Researcher: The target is a Sel1 repeat family protein from an Alphaproteobacteria bacterium.

Target sequence: MHGKCLRRRRRRSRTGVGAHPAGKRGHMDIQAIHDHAVQVLAGKVPGTDRSAARALFAENAARGHVGSMVFLGIVLLDGVHGPQDIPAGVVWVRKAADAGHSEGEFLLGMCLAEGTGMERDLEQAIVWLRRAADKGHEEASFIFAELARRGHSDI

Starting minibinder: MKKKTIKLSNGTVVTVLERDGVVVVAFVSKVEGPLRLYAIVFDESPDGRFIKMRWVYVDNPEDVTDEDLLEIAEKYLEEAEKKAKKRR

Predicted structure:
């Protein structure tokens, strides 16, 4: 009577939420596709151009994979192995930040501080950097402290 | 020119360069995937404006030395100084 595993309960949220073709989960799940795209971006997949990583991240990000939103945002913001598209990059960085991904929060904070693809807003930059820092993003914590040290000079 | 090296609790090494009111902060990212080098330039003018954030992809992060970070930080410091002079 045991060993009947709950695998037969696949009907939970997938049937109720989105009309997502079940065939998409065939042989690679979303995380595996993300990990592959990271290897492609790093130049570690022989015979595959690094520029192919962008399409993989884009497809995965469209499926809600937050880590892929981060990487898609990065490659669009900086034109990494493909054309730069700052407006699109900011969209994906903001989506990742809104989902609570600490690297997305860090990147959105930096975009706000610099005014990349949006109006410069140092107060909001600090808010987002603090959120990333509170989640253990050490680099965000360092930059947050540097901004605080340097931003209190005028009165 | 002032140089400072700081090790964060996650092991990230941060190099800080300062010269003539321009500050560069450089480090190798610990974020998942290919490691990236950030070079963040502060202009210490009264408006507190950031200048640039740059990415450099690193195939072998273990091979990135403090000297490599310093060289990259110096490059961006020089670039920022040229930009500041042109604004005058």
């Amino acid at each position: 009577m045991h060993g009947k595993c709950l695998r037969r309960r696949r009907r939970r949220s997938r049937t109720g939420v989105g009309a997502h073709p079940a065939g998409k989960r065939g042989h690679m799940d979303i995380q595996a596709i993300h990990d592959h795209a990271v290897q492609v971006l790093a130049g570690k997949v022989p015979g595959t151009d690094r520029s192919a990583a962008r399409a993989l991240f884009a497809e995965n990000a469209a499926r809600g994979h937050v880590g892929s939103m981060v990487f898609l945002g990065i490659v669009l913001l900086d034109g990494v192995h493909g054309p730069q598209d700052i407006p699109a990059g900011v969209v994906w960085v903001r989506k990742a930040a809104d989902a609570g991904h600490s690297e997305g929060e860090f990147l959105l904070g930096m975009c706000l501080a610099e005014g990349t693809g949006m109006e410069r807003d140092l107060e909001q930059a600090i808010v987002w950097l603090r959120r990333a820092a509170d989640k253990g993003h050490e680099e965000a914590s360092f930059i947050f402290a540097e901004l605080a040290r340097r931003g209190h000079s005028d009165i | 020119m002032k140089k400072k090296t700081i090790k964060l609790s996650n092991g990230t090494v941060v190099t800080v360069l300062e010269r003539d009111g321009v500050v560069v902060v450089a480090f190798v990212s610990k974020v998942e995937g290919p490691l990236r080098l950030y070079a963040i330039v502060f202009d210490e003018s009264p408006d507190g404006r950031f200048i640039k954030m740059r990415w450099v992809y690193v195939d072998n992060p273990e091979d990135v030395t403090d000297e490599d970070l310093l060289e990259i930080a110096e490059k961006y410091l020089e670039e920022a100084e040229k930009k500041a002079k042109k604004r005058r």

Modeller: All structures and binding effects discussed here are computed predictions, not laboratory measurements.

Researcher: The binder's Leu8 lies against the target's Glu138, Glu139 and Phe142. What does L8R do?

Modeller: The mutant is a far poorer predicted binder, with no reliable placement on the target. Nearby glutamates might seem to invite arginine, but the site probably needs a compact nonpolar group beside Phe142.

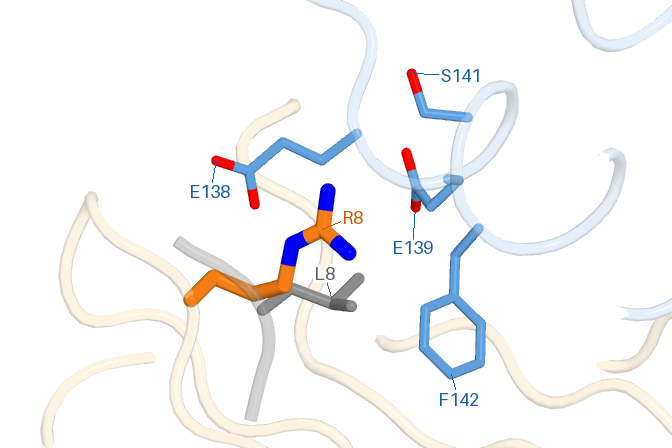
L8R near the target's Glu138, Glu139 and Phe142, with the old side chain gray, the new one orange and target residues blue. In every panel, a dashed line is a polar contact in that particular model; the discussion ignores those that don't recur across predictions.

Researcher: What about V14W/V31S/E32W? Val14 touches the target's Phe142, Val31 meets its Glu103, and Glu32 grazes its His34 and Phe71.

Modeller: It ranks worse. Both tryptophans find contacts, but Ser31 has no stable partner, the binder shifts, and its Asn10 loses a hydrogen bond to the target's Glu139. The added bulk may displace it, though no single edit can be blamed.

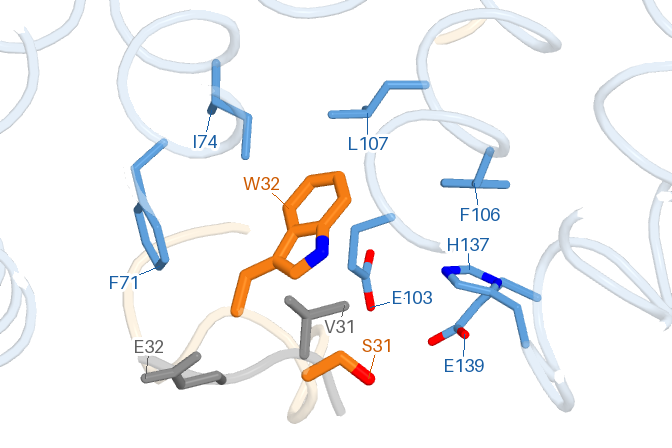
E32W and V31S, with the target's Phe71, Glu103 and Phe106.

Researcher: And I6L/F27E? Ile6 rests on the target's Phe142, and Phe27 on its Glu139.

Modeller: The calculation strongly disfavors it and finds no dependable binding arrangement. Glu27 could repel Glu139, although the leucine may also contribute.

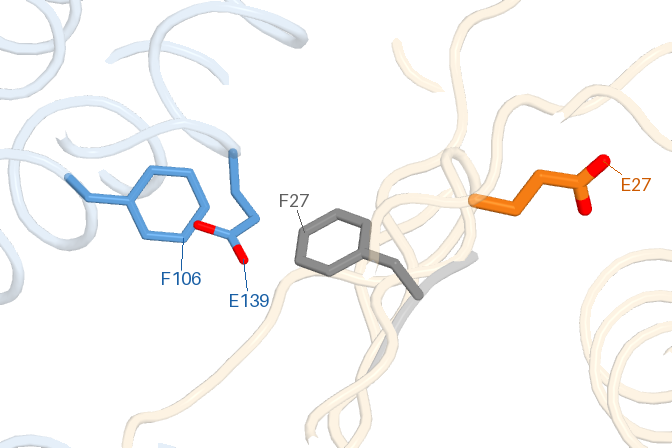
F27E overlaid on the template's pose, near the target's Phe106 and Glu139.

Researcher: Trp55 touches and hydrogen-bonds to the target's Asp78, while Asp59 forms a salt bridge with its Arg50. How does W55H/D59I fare?

Modeller: It is predicted to be neutral. Neither new residue holds a contact, but the binder's Val16 reaches the target's Phe142 and its Arg49 makes a backbone hydrogen bond to the target's Arg120, perhaps compensating. The template stays.

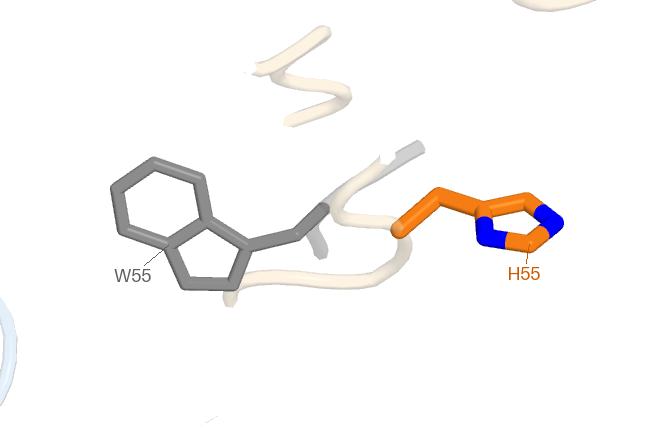
W55H, with the old binder overlaid on the new pose and no target residue close enough to draw.

Researcher: What happens with Y38F/R49I? Tyr38 sits against the target's Phe106, and Arg49 only brushes its Arg120.

Modeller: The modelled interface improves, and this becomes the template. Phe38 keeps the Phe106 contact, while Ile49 touches the target's His152 and bonds through its backbone to Arg120. The binder's Val16 and Ile51 also gain contacts. Shedding a hydroxyl near a nonpolar patch or a positive charge near Arg120 could each help.

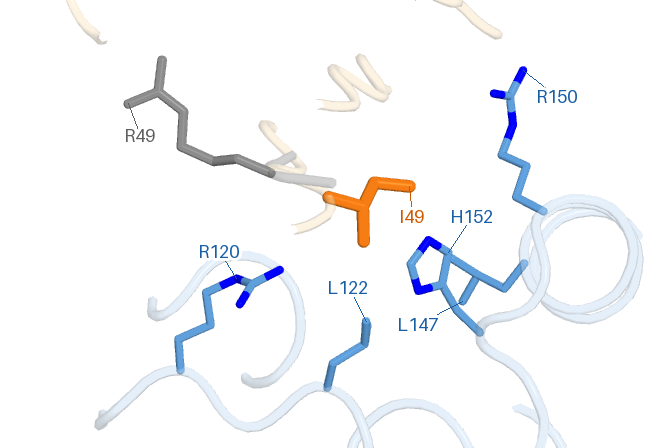
R49I beside the target's Arg120, Leu147 and His152.

Researcher: Pro34 nestles against the target's Leu41 and Phe71. What follows from P34R?

Modeller: It ranks far worse. Arg34 merely skims the target's Val38 and Ala42, and the binder's Arg36 loses its contact with Ile74. A long, charged side chain seems unable to fill this hydrophobic spot.

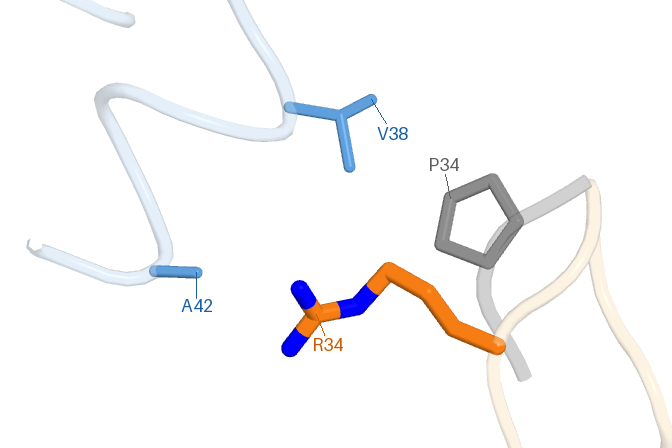
P34R near the target's Val38 and Ala42, with the old binder overlaid on the new pose.

Researcher: Suppose Phe27, against the target's Glu139, changes alone through F27Q?

Modeller: That is predicted to be strongly deleterious. Gln27 hydrogen-bonds to Glu139, but the binder's Asn10 and Thr12 both stop doing so. With both polar replacements faring badly, the ring probably supports the local packing.

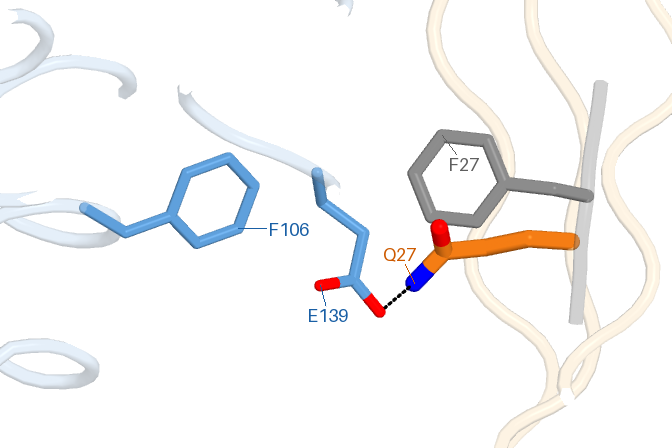
F27Q with the target's Phe106 and Glu139.

Researcher: How about L8F, where leucine contacts the target's Glu138, Glu139 and Phe142?

Modeller: The modelled interface deteriorates. Phe8 touches the same residues, yet the binder's Asn10 loses its bond to Glu139 and its Val23 leaves the target's Arg150. Size and shape apparently matter here as well as hydrophobicity.

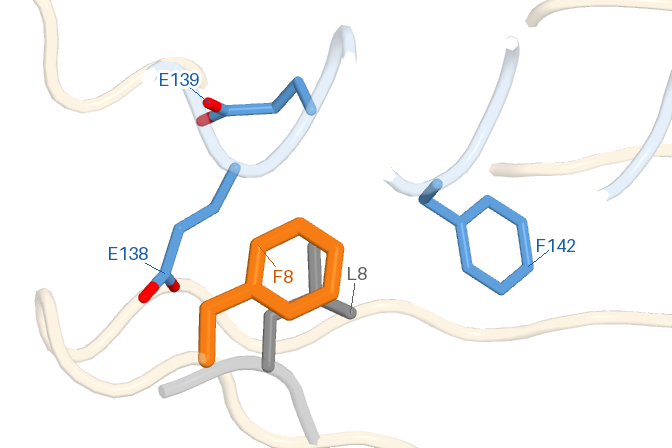
L8F beside the target's Glu138, Glu139 and Phe142.

Researcher: Glu44 forms a salt bridge with the target's Arg150. What is the effect of E44W?

Modeller: The ranking hardly moves, so the template is kept. Trp44 finds no lasting partner, which suggests that this salt bridge is dispensable.

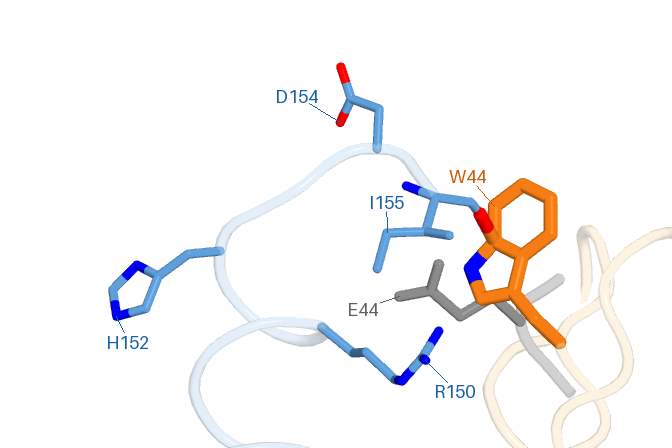
E44W near the target's Arg150 and His152.

Researcher: And S9N/E32N? Ser9 hydrogen-bonds to the target's Glu138, and Glu32 lies near the like-charged Asp35 of the target.

Modeller: The pair is predicted to be neutral and is not adopted. Asn9 touches Glu138 without the bond, and Asn32 meets the target's Phe71. Either these loop changes matter little or they cancel.

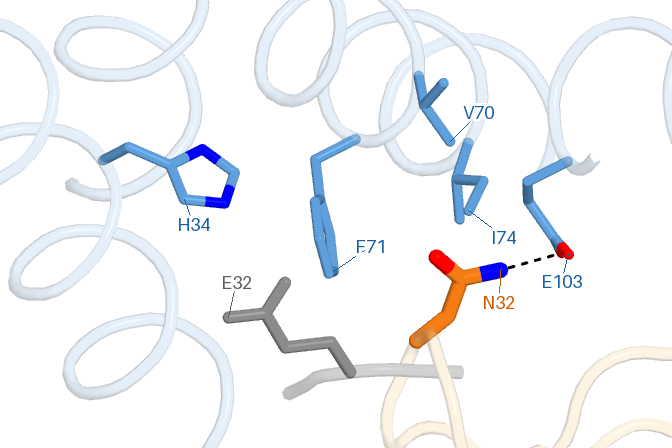
E32N near the target's His34, Phe71 and Glu103.

Researcher: What of V31K/F38R/M53Y? Val31 touches the target's Glu103 and Phe38 its Phe106. Met53 lies on its Met110, with a backbone hydrogen bond to Glu114.

Modeller: This is a much poorer predicted binder. Arg38 pairs with Glu103, and Tyr53 keeps the old contacts while adding Phe106 and Leu107, but Lys31 is left without a partner. Replacing a central ring with a charge may cost more than the salt bridge returns, though the edits cannot be separated.

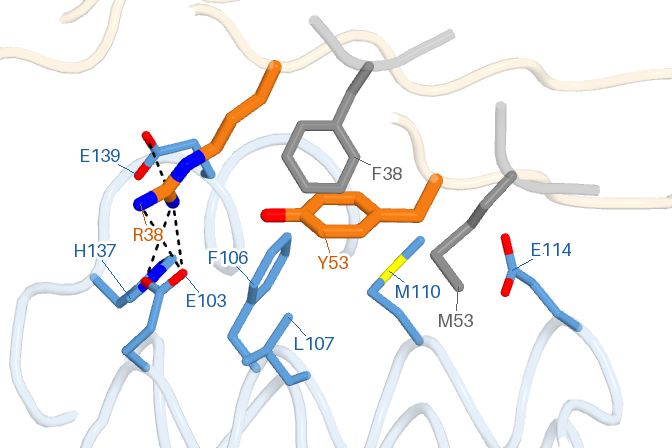
M53Y and F38R, with the target's Glu103, Phe106, Leu107 and Met110.

Researcher: Gly33 is only just within reach of the target's Val38 and Phe71. What does G33E bring?

Modeller: The calculation favors it, making it the new template. Glu33 forms a salt bridge with the target's Lys44, and the binder's Met53 gains contact with Phe106. The charge pair may help, as may a less flexible loop.

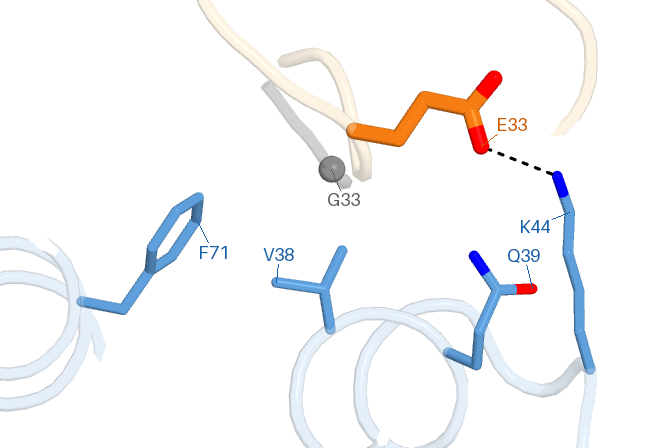
G33E near the target's Val38, Gln39 and Lys44.

Researcher: Pro34 now contacts the target's Leu41, Ala42 and Phe71. How does P34V compare?

Modeller: It is a better predicted binder and is carried forward. Val34 keeps Leu41 and Phe71, while the binder's Val31 reaches Phe71 and its Glu32 reaches His34. Unlike arginine, valine is small and nonpolar, and removing proline's constraint may let the adjoining loop settle.

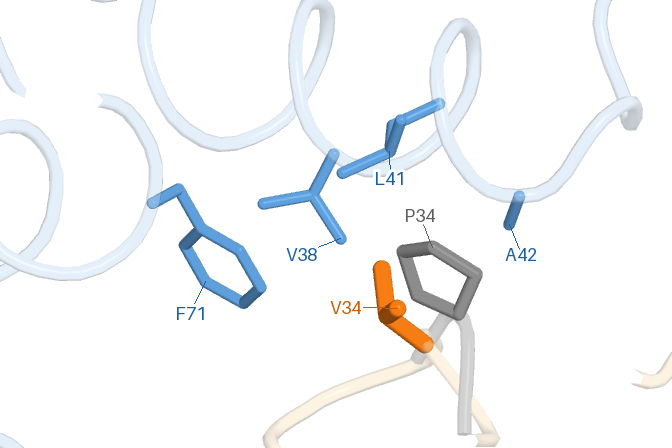
P34V among the target's Val38, Leu41, Ala42 and Phe71.

Researcher: Consider R36K/E44R/I49R. Arg36 touches the target's Ile74 and pairs with its Glu103. Glu44 bonds to its Arg150 and His152, and Ile49 also meets His152.

Modeller: The mutant ranks worse. Lys36 keeps Ile74 but loses the salt bridge, Arg44 holds nothing, and Arg49 scarcely reaches the target's Arg120. Since removing Glu44 was tolerated earlier, added positive charge near the target's arginines or the lost Glu103 pairing seems a likelier cause.

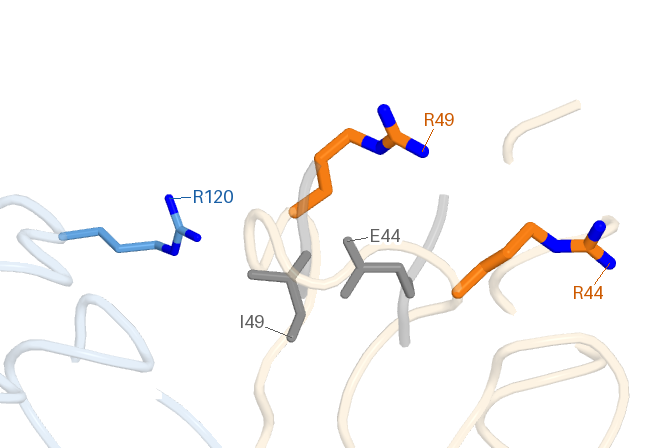
I49R and E44R with the target's Arg120, the old binder overlaid on the new pose.

Researcher: What about S9A/W55R? Ser9 bonds to the target's Glu138. Trp55 now covers its Ile74, Leu77 and Leu107, besides bonding to Asp78.

Modeller: It is predicted to be deleterious. Ala9 touches Glu138 without bonding, and Arg55 forms a salt bridge with Asp78 but abandons the nonpolar residues. That lost packing may matter, although histidine was tolerated here in an earlier combination.

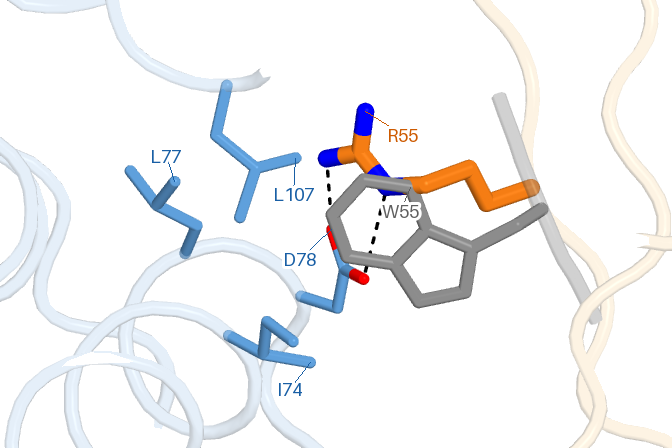
W55R with the target's Ile74, Leu77, Asp78 and Leu107.

Researcher: And K4R/E33N/F50R? Lys4 has no regular partner, Glu33 now rests on the target's Val38, and Phe50 grazes its Arg120.

Modeller: The modelled interface improves, so this takes over as template. Arg4 forms a salt bridge with the target's Glu146, despite nearby Arg149 and Arg150, and the binder's Glu18 pairs with Arg150. Asn33 and the binder's Arg50 make only glancing contact. The new charge pairs could explain the gain, but no edit is isolated.

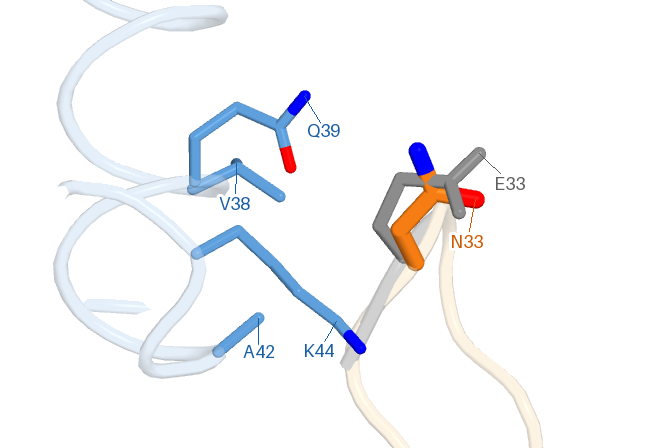
E33N near the target's Val38, Gln39, Ala42 and Lys44.

Researcher: Ile49 touches the target's His152, and Ile51 its Ala113. What comes of I49W/I51F?

Modeller: The calculation disfavors it. Both rings spread widely, Trp49 over the target's Leu122, Leu147 and Arg150, and Phe51 from Met110 to Leu147. However, the binder's Glu18 loses Arg150 and its Glu44 loses His152. The bulk may crowd this edge, so more contact need not mean a better fit.

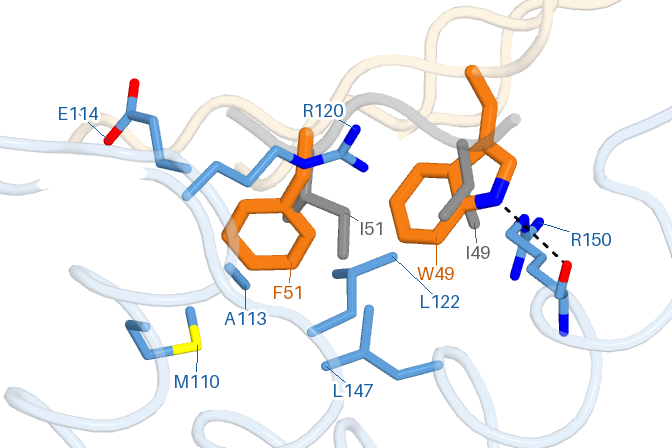
I51F and I49W, with the target's Met110, Ala113, Leu122, Leu147 and Arg150.

Researcher: Which design comes out best overall?

Modeller: The one carrying K4R/G33N/P34V/Y38F/R49I/F50R. It is a far better predicted binder than the starting design, with a confidently modelled interface.

Its sequence: MKKRTIKLSNGTVVTVLERDGVVVVAFVSKVENVLRLFAIVFDESPDGIRIKMRWVYVDNPEDVTDEDLLEIAEKYLEEAEKKAKKRR

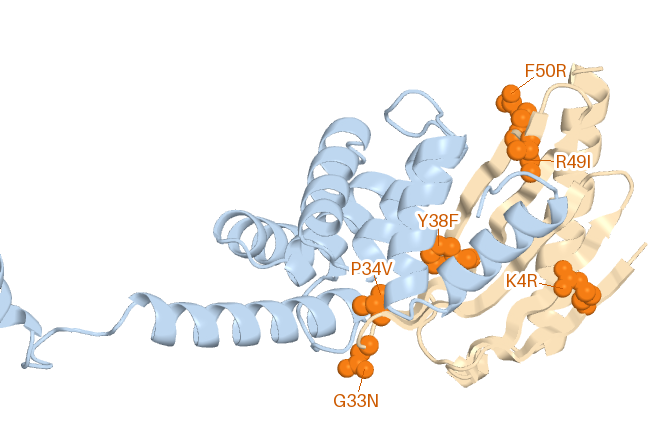
The whole complex, with the target pale blue, the binder pale orange and side chains that differ from the start as orange spheres.

Researcher: What does this target want from a binder?

Modeller: The predictions favor a sheet that lays well-fitting nonpolar side chains across the target's helices. The target's Phe142 is surrounded by the binder's Ile6, Leu8, Val14, Val16 and Val25, with leucine preferred at position 8 and phenylalanine at nearby 27. The binder's Phe38, Ile40 and Met53 cover the target's Phe106 and Met110. Position 34 suits a small hydrophobic residue against the target's Leu41 and Phe71, with the binder's Trp55 covering Ile74 and Leu77 nearby.

Polar contacts complete the favored design: the binder's Asn10 and Thr12 with the target's Glu139, Arg36 with Glu103, Arg4 with Glu146, and Glu18 with Arg150. The calculation disfavors charge at binder positions 8 and 34, polar residues at 27, and large rings at 49 and 51 together. It also argues against trading established nonpolar packing for a new salt bridge or hydrogen bond.